The target is a lycopene cyclase domain-containing protein from Bacillaceae, and the binder is a nanobody. The site is an awkward mixture. Lysines and an arginine make it strongly basic, which invites acidic side chains, yet between those charges lie tryptophan, tyrosine and valine surfaces that call for nonpolar or aromatic partners. A binder has to satisfy both without putting the wrong chemistry in the wrong place. Every structure and every effect on binding described here comes from a prediction model; these are reasonable guesses, and nothing was measured.

Target sequence: MTKHPRLLLWLILLVPWLSAPFLGKETVKRYGLASLFICLFIRLEGVLAEKRKWWWFYERLFPKANGETPLIWGQFLIGTIWILKFSYGNFIKYLLTNFVTDLFFIYPFSKFLKKHGIFSYVRLNEYQVYAVFFLKSLLIYGFQLAQETITKRKHID

Starting nanobody: QVQLQESGGGLVQPGGSLRLSCAASGRTISDADASWFRQAPGKEREFVAVAFAYRNVKFYADSVQGRFTVSRDDAKNTVYLQMNSLKPEDTAVYYCAIDPLDYPWGWYQYWGQGTQVTVSA

This is the structural model for those sequences.
């Protein structure tokens, strides 16, 4: 297995942030709250998943940190903003973008993480994992839609 | 061609024990996760146990925790499931599956034909 699993955890956390300057201030302002919302949801989900053994992280950045922490605050936080930037406003495009992203995560990326001793799915099968991602993609879009609606009302008022 | 052959199933009384074996051919299992699943008549296939390639870490379904033990012998290219304290609800067809880490586009690509385990009250 990999000599440096903790280095990979740091890369998962930090490398997505290298793309953050290319998002733009207005993008972060528009979509940041929806991304933060779903990351907090994922954090809570992770507590349950660890107790239920849905999946398992072998390595942690810090002894008391959830093993999912680098994914949440790196890949998922930044990635959600990118997905919304690319596809918000066209729900079909949004769903297709998420489907492609989820396939990448569920298959090549998860196998890469497993090979390097970071993470494994345990009790959930691939269809259950996709269903969990699909539910979260709906929560993200619903949150953003509600925020956009409230903003339009404030502008009118 | 990769093949998995389960053996060791049969009829046993409640509280009895069985040991299932799954012999792999066509590739080594040393770089693959090895799992057992089961399917009772009229029910969906469910996870039973897994022995991961990574440090041979093992996980079990709640319904079998403490009663079943999964193991692997990479030298014999074989996966085992020791089933103790069997209950009538353990009655099912038991399937062996492996998930090679070098194939990124599917989970558990290779499955055995299954072996029947019947626990008769």
């Amino acid at each position: 297995m990999t000599k440096h699993p903790r280095l990979l955890l740091w890369l998962i956390l930090l490398v997505p942030w290298l793309s953050a300057p290319f998002l733009g201030k207005e993008t972060v302002k528009r979509y940041g709250l929806a991304s933060l919302f779903i990351c907090l949801f994922i954090r809570l989900e992770g507590v349950l998943a660890e107790k239920r053994k849905w999946w398992w992280f072998y390595e942690r950045l810090f002894p008391k940190a959830n093993g999912e922490t680098p994914l949440i605050w790196g890949q998922f936080l930044i990635g959600t903003i990118w997905i919304l930037k690319f596809s918000y406003g066209n729900f079909i495009k949004y769903l297709l973008t998420n489907f492609v992203t989820d396939l990448f995560f569920i298959y090549p990326f998860s196998k890469f993480l497993k090979k390097h001793g970071i993470f494994s799915y345990v009790r959930l099968n691939e269809y259950q994992v996709y269903a969990v991602f699909f539910l979260k993609s709906l929560l993200i879009y619903g949150f953003q839609l509600a925020q956009e609606t409230i903003t339009k009302r404030k502008h009118i008022d | 061609q990769v093949q998995l052959q389960e053996s060791g199933g049969g009829l046993v009384q409640p509280g009895g024990s069985l040991r299932l074996s799954c012999a792999a051919s066509g590739r080594t299992i040393s770089d693959a996760d090895a799992s057992w699943f089961r399917q009772a008549p009229g029910k969906e296939r469910e996870f039973v146990a897994v022995a991961f390639a990574y440090r041979n870490v093992k996980f079990y379904a709640d319904s079998v925790q403490g009663r079943f033990t999964v193991s692997r012998d990479d030298a014999k290219n074989t996966v085992y499931l020791q089933m103790n304290s069997l209950k009538p609800e353990d009655t099912a067809v038991y399937y062996c599956a492996i998930d090679p880490l070098d194939y990124p586009w599917g989970w558990y690509q290779y499955w055995g034909q299954g072996t029947q385990v019947t626990v008769s009250a």

In the starting model, three of the nanobody's acids answered the basic residues: D33 paired with the target's K114, D99 with K111 and K114, and D62 with R123. In CDR2, F52, Y54, V57 and F59 covered a surface that included the target's W56, Y58 and V122. In CDR3, W107 sat among the target's I106, Y107, Y121, N125, E126 and V129. Each variant below was built on the template, meaning the best-ranked design up to that point.

The first variant was V57I/F59L/G106P. In CDR2, V57 touched the target's Y58, while F59 spread over K53, W56 and V122. In CDR3, G106 made a backbone hydrogen bond to K111. Predicted affinity was higher, so this variant became the template. I57 stayed against Y58, L59 kept only W56, and P106 gave up the hydrogen bond but now lay against Y107 and Y121. The binder's F52 also reached W56. Proline offers a nonpolar surface to those tyrosines that glycine lacks, which may have helped, but the three changes cannot be separated.

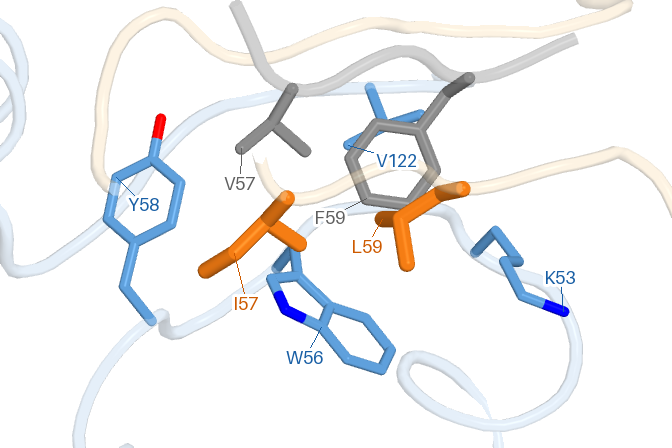
V57I and F59L in CDR2, with the old side chains in gray, the new ones in orange and the target's K53, W56, Y58 and V122 in blue. Dashes in these pictures mark polar contacts in a single prediction; the text goes by what most predictions agree on, which may be fewer bonds.

Next came L59R/Y103E. L59 rested on the target's W56, and Y103, in CDR3, used its backbone to hydrogen-bond K111. Computed binding went down sharply, and the model found no placement it trusted, so the template stayed. A likely factor is that arginine brings positive charge close to the target's K53, though the glutamate's share is unknown.

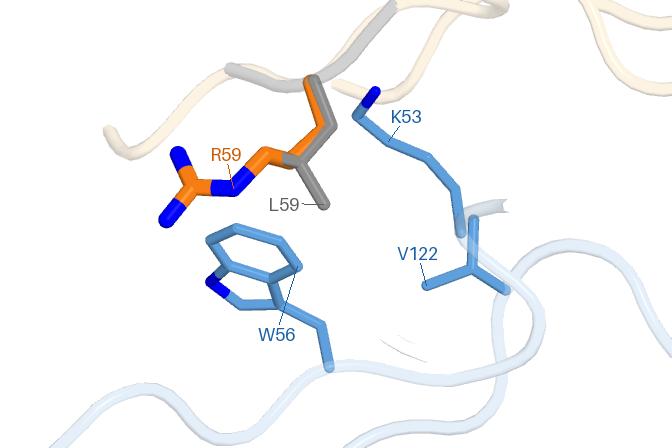
L59R laid onto the earlier design's pose, near the target's K53, W56 and V122.

The variant I57Q/Y103I/P106D changed one CDR2 and two CDR3 positions. I57 touched the target's Y58, Y103 made its backbone bond to K111, and P106 lay against Y107 and Y121. This was predicted to bind far worse, again without a reliable pose, and was not carried forward. Glutamine and aspartate replaced nonpolar side chains that had faced tyrosines, a plausible cause, but one shared among three substitutions.

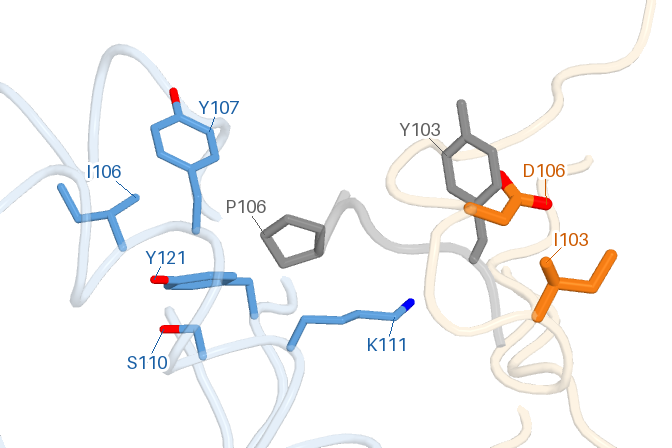
Y103I and P106D laid onto the earlier design's pose, near the target's I106, Y107, S110, K111 and Y121.

L59F/P100Y returned position 59 to its original phenylalanine and altered a CDR3 proline. L59 was touching the target's W56; P100 made a backbone hydrogen bond to K111. The predicted effect was negative, and the template held. F59 regained K53, W56 and V122, and Y100 kept the backbone bond. Elsewhere, though, the binder's F52 lost W56, W105 lost its backbone bond to K111, and D62 switched its salt bridge from K53 to R123. The larger ring may have cost its neighbors more than it gained.

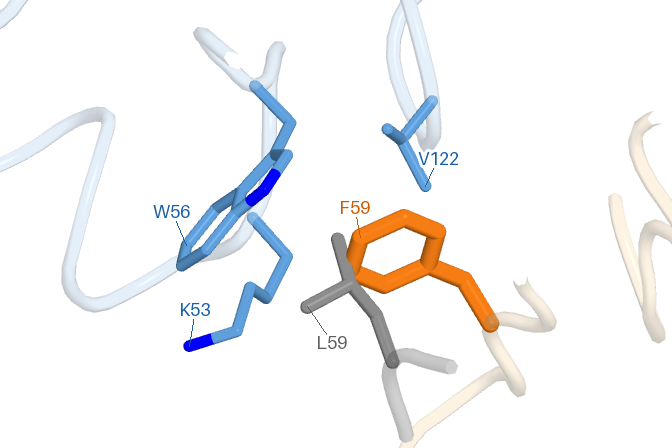
L59F beside the target's K53, W56 and V122.

In L59Q/W107A, the first position again met the target's W56. W107 was the most deeply engaged side chain in CDR3, surrounded by I106, Y107, Y121, N125, E126 and V129 and hydrogen-bonded to the backbone of L124. Predicted affinity was far lower, with no dependable pose, and the template was kept. Alanine is too small to replace a tryptophan in such a setting, which probably mattered, although the glutamine came along with it.

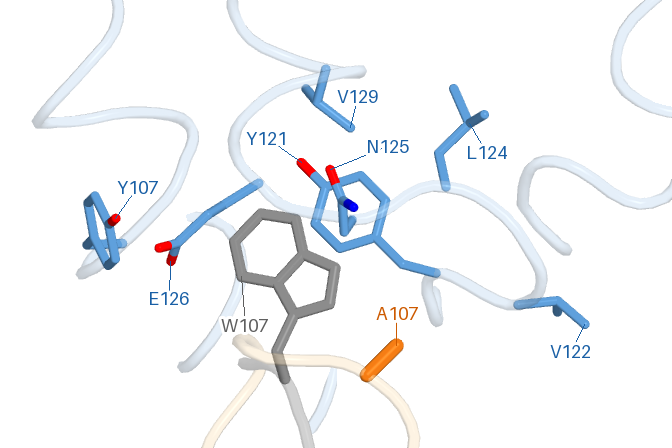
W107A among the target's Y107, Y121, V122, L124, N125, E126 and V129.

I57P/Y103D/P104Y followed. I57 met the target's Y58, Y103 held K111 through its backbone, and P104 only grazed K111. The variant was predicted to bind worse, and the template stood. P57 still met Y58, D103 formed a salt bridge with K111, and Y104 reached P108. Meanwhile the binder's F52 lost W56, and Y54 lost both Y58 and its hydrogen bond to E59. Those CDR2 losses may have outweighed the new charge pair.

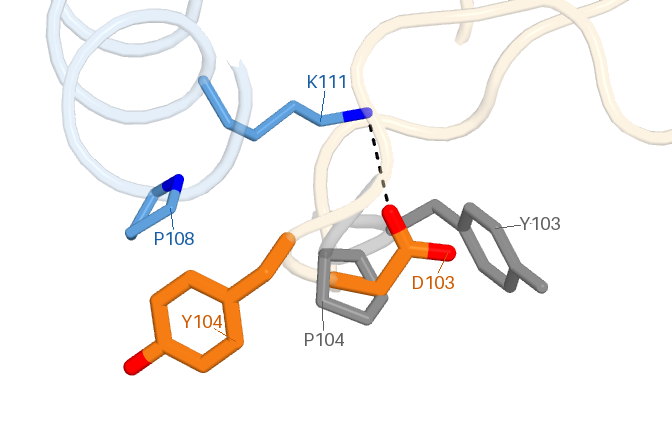
Y103D and P104Y near the target's P108 and K111.

F52K/W105M touched both loops. F52 was nestled among the target's W56, Y58, S120 and V122; W105 lay against Y107 and made a backbone bond to K111. Computed binding dropped steeply, no credible pose emerged, and the template was unchanged. A charged lysine is a poor substitute for an aromatic ring in this largely nonpolar spot, though methionine's part cannot be ruled out.

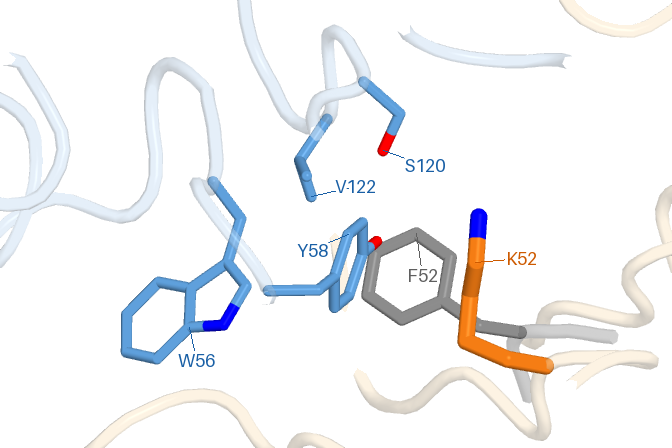
F52K beside the target's W56, Y58, S120 and V122.

Y54H/W105Y worked at the edge of CDR2 and in CDR3. Y54 contacted the target's M1, Y58 and G117 and hydrogen-bonded E59, while W105 had the contacts just described. Predicted affinity rose, making this the new template. The side chain of H54 hydrogen-bonded the backbone of K114 and K115 while staying against Y58 and G117. Y105 kept Y107 and the backbone bond to K111, and added contact and a hydrogen bond with E126. The binder's R55 also reached Y58 and the backbone of G117. The extra polar contacts are a reasonable explanation, shared between the two changes.

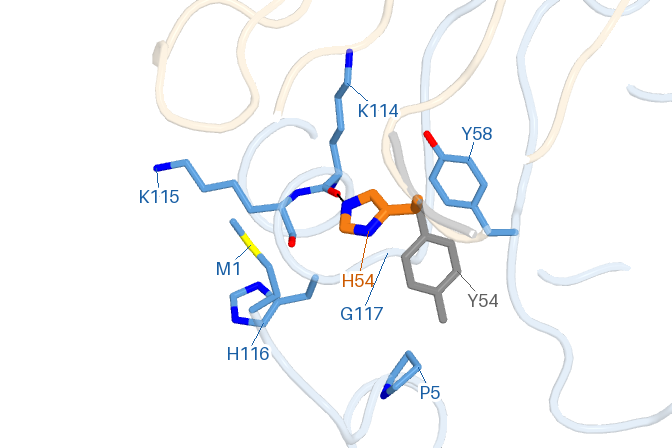
Y54H near the target's M1, P5, Y58, K114, K115, H116 and G117.

R55Y/W107F then altered a neighbor of H54 and the central CDR3 aromatic. R55 met the target's Y58, paired with E59 and hydrogen-bonded the backbone of G117; W107 had its six neighbors and the bond to L124's backbone. This variant was predicted to bind better and became the template. Y55 lost the E59 pairing but kept Y58 and the G117 bond. F107 lost the L124 bond yet touched all six neighbors. Taking a positive charge out of a basic site may have helped, but the pair was tested only together.

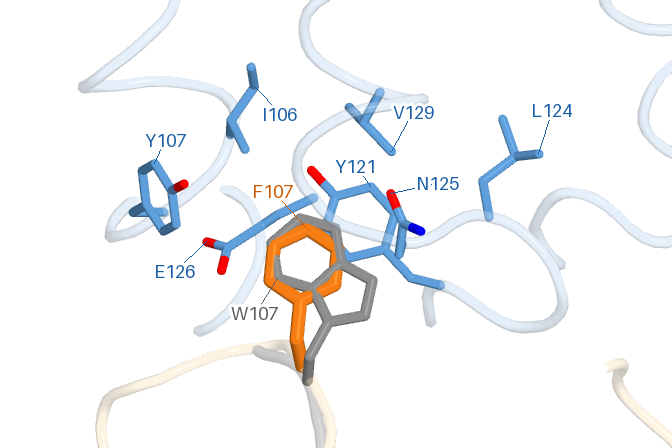
W107F among the target's I106, Y107, Y121, L124, N125, E126 and V129.

A34M/Y103D paired a CDR1 residue that had no lasting contact with the target and the CDR3 residue whose backbone bonded K111. The predicted effect was close to nil, so the template remained. M34 still touched nothing, and D103 kept only the backbone bond, with no salt bridge this time. L59 gained K53 while L101 lost M1, which gives little reason to expect a clear shift.

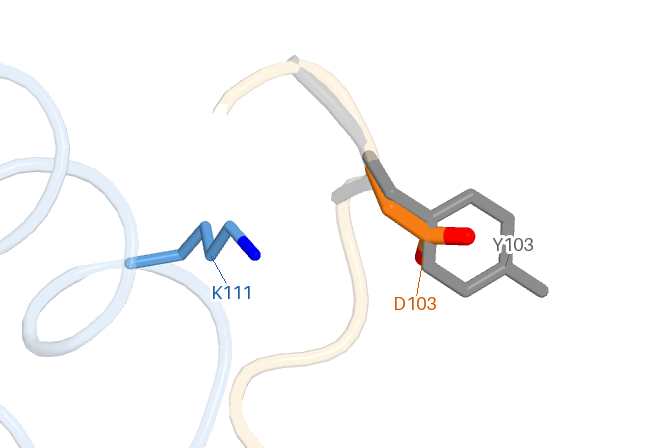
Y103D beside the target's K111.

P100D/P104S replaced two CDR3 prolines. P100 made a backbone bond to the target's K111, and P104 was only marginally in contact with it. Predicted binding was much worse, and the template stayed. D100 kept its bond, and S104 stayed marginal, but the binder shifted, and D33 no longer rested against K114, nor L101 against M1. An acid near a lysine sounds favorable, so the contacts do not really explain so large a fall.

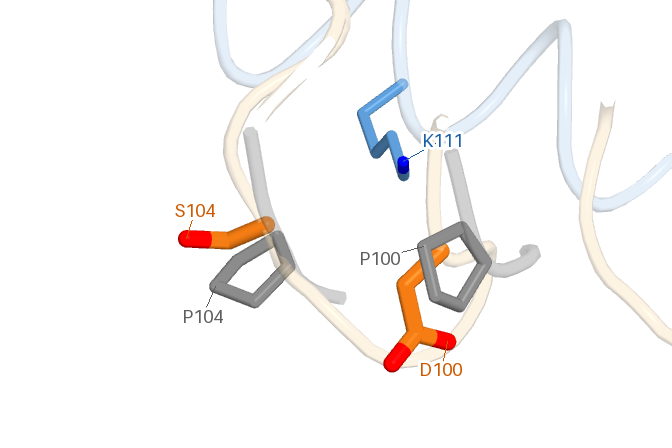
P100D and P104S near the target's K111.

K58T/P100D/P104S repeated that pair and added a CDR2 lysine with no steady contact to the target. The result was again predicted to be far worse, and the template was retained. The binder settled in a different pose, with none of the three positions touching the target. Since the proline changes had already done badly without K58T, the threonine is not needed to account for the drop.

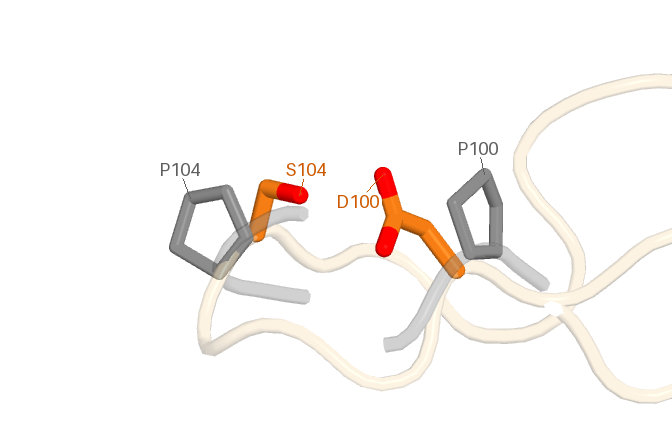
P100D and P104S, with the old binder laid onto the new pose; no target residue is close enough to be drawn.

In I57V/P104R, I57 was against the target's Y58 and P104 was at the margin of K111. Predicted affinity was lower, and the template held. V57 kept Y58, R104 found no stable partner, and L101 lost M1. Arginine's positive charge near K111 is a possible reason; valine's smaller size may also have contributed.

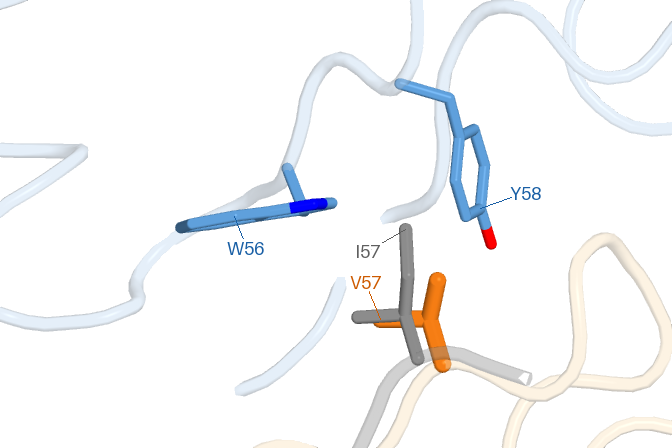
I57V near the target's W56 and Y58.

I57L/L59I/F107L exchanged three nonpolar residues for other nonpolar ones. I57 met the target's Y58, L59 met W56 and V122, and F107 had its six neighbors. The variant was predicted to bind far worse and was set aside. L57 kept Y58 and I59 touched K53 and W56, but L107 touched nothing, and the Y105 hydrogen bond to E126 disappeared. Losing the aromatic ring at 107 is the likeliest reason, though not an isolated one.

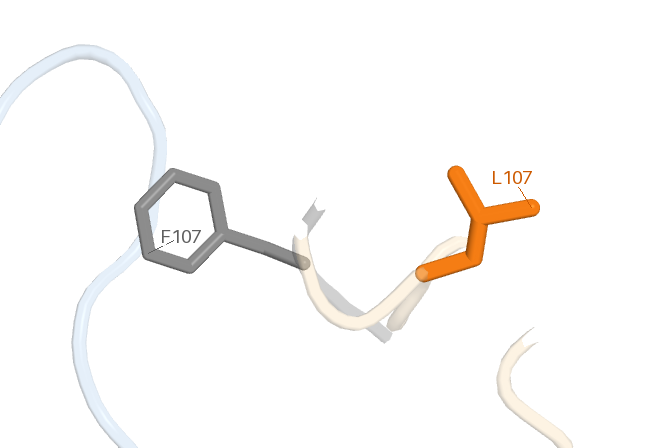
F107L, with the old binder laid onto the new pose; no target residue is close enough to be drawn.

F52Y/Y55S changed two CDR2 aromatics. F52 touched the target's W56, Y58, S120 and V122; Y55 lay on Y58 and G117 and bonded the latter's backbone. Computed binding fell heavily, leaving the template in place. Y52 kept only Y58 and S120, S55 touched nothing, and H54 lost Y58, G117 and its bond to K114's backbone. Serine is probably too small to do tyrosine's work here.

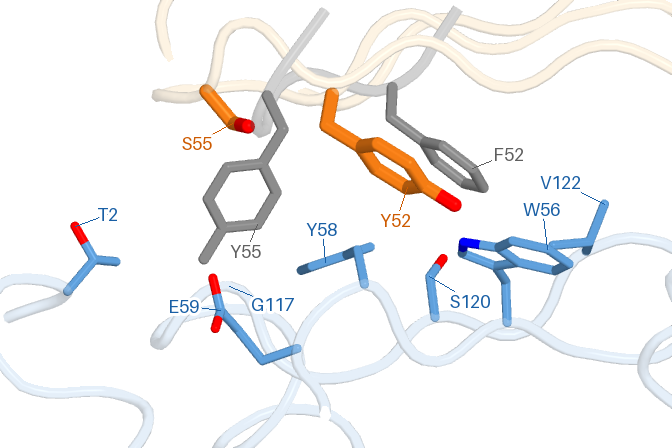
F52Y and Y55S near the target's T2, W56, Y58, E59, G117, S120 and V122.

The best design overall was the R55Y/W107F variant, which also carries V57I, F59L, G106P, Y54H and W105Y. It is predicted to bind far better than the starting nanobody.

Final nanobody: QVQLQESGGGLVQPGGSLRLSCAASGRTISDADASWFRQAPGKEREFVAVAFAHYNIKLYADSVQGRFTVSRDDAKNTVYLQMNSLKPEDTAVYYCAIDPLDYPYPFYQYWGQGTQVTVSA

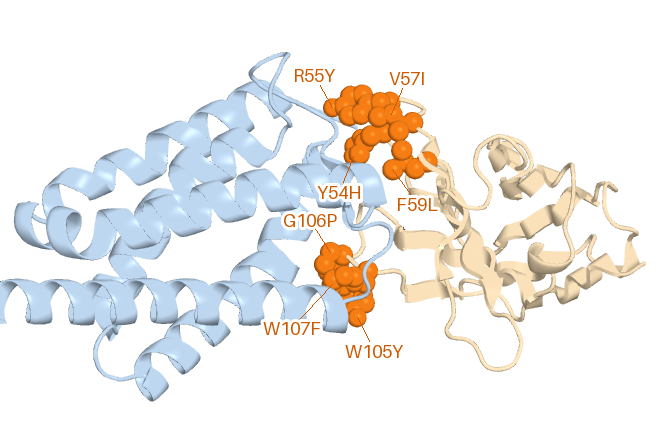
The whole final complex, with the target in pale blue, the binder in pale orange and the side chains that differ from the start shown as orange spheres.

What does this target want from a binder? The predictions favor a large aromatic at 107, where tryptophan and phenylalanine both served and the variants with alanine or leucine fell far behind. They favor phenylalanine at 52, against the target's W56, Y58 and V122; lysine and even tyrosine there came with large losses. At 59, leucine did best, and arginine and glutamine appeared only in failures. Isoleucine at 57 suits Y58, but other nonpolar residues kept that contact without ranking higher, so contact alone is a weak guide.

Around G117, histidine at 54 and tyrosine at 55 combine ring contact with hydrogen bonds, and tyrosine at 105 does the same with Y107 and E126. Proline at 106 suits the tyrosines, and prolines at 100 and 104 are best left alone. D33, D62 and D99 answer the basic residues, but they were never varied, so their importance is inferred. More acid is no sure gain: aspartate at 103 brought no improvement. The main things to avoid are lysine or arginine facing the basic and nonpolar surfaces, and small or polar replacements for the central aromatics. Most changes were tested in combination, so these are leanings rather than rules.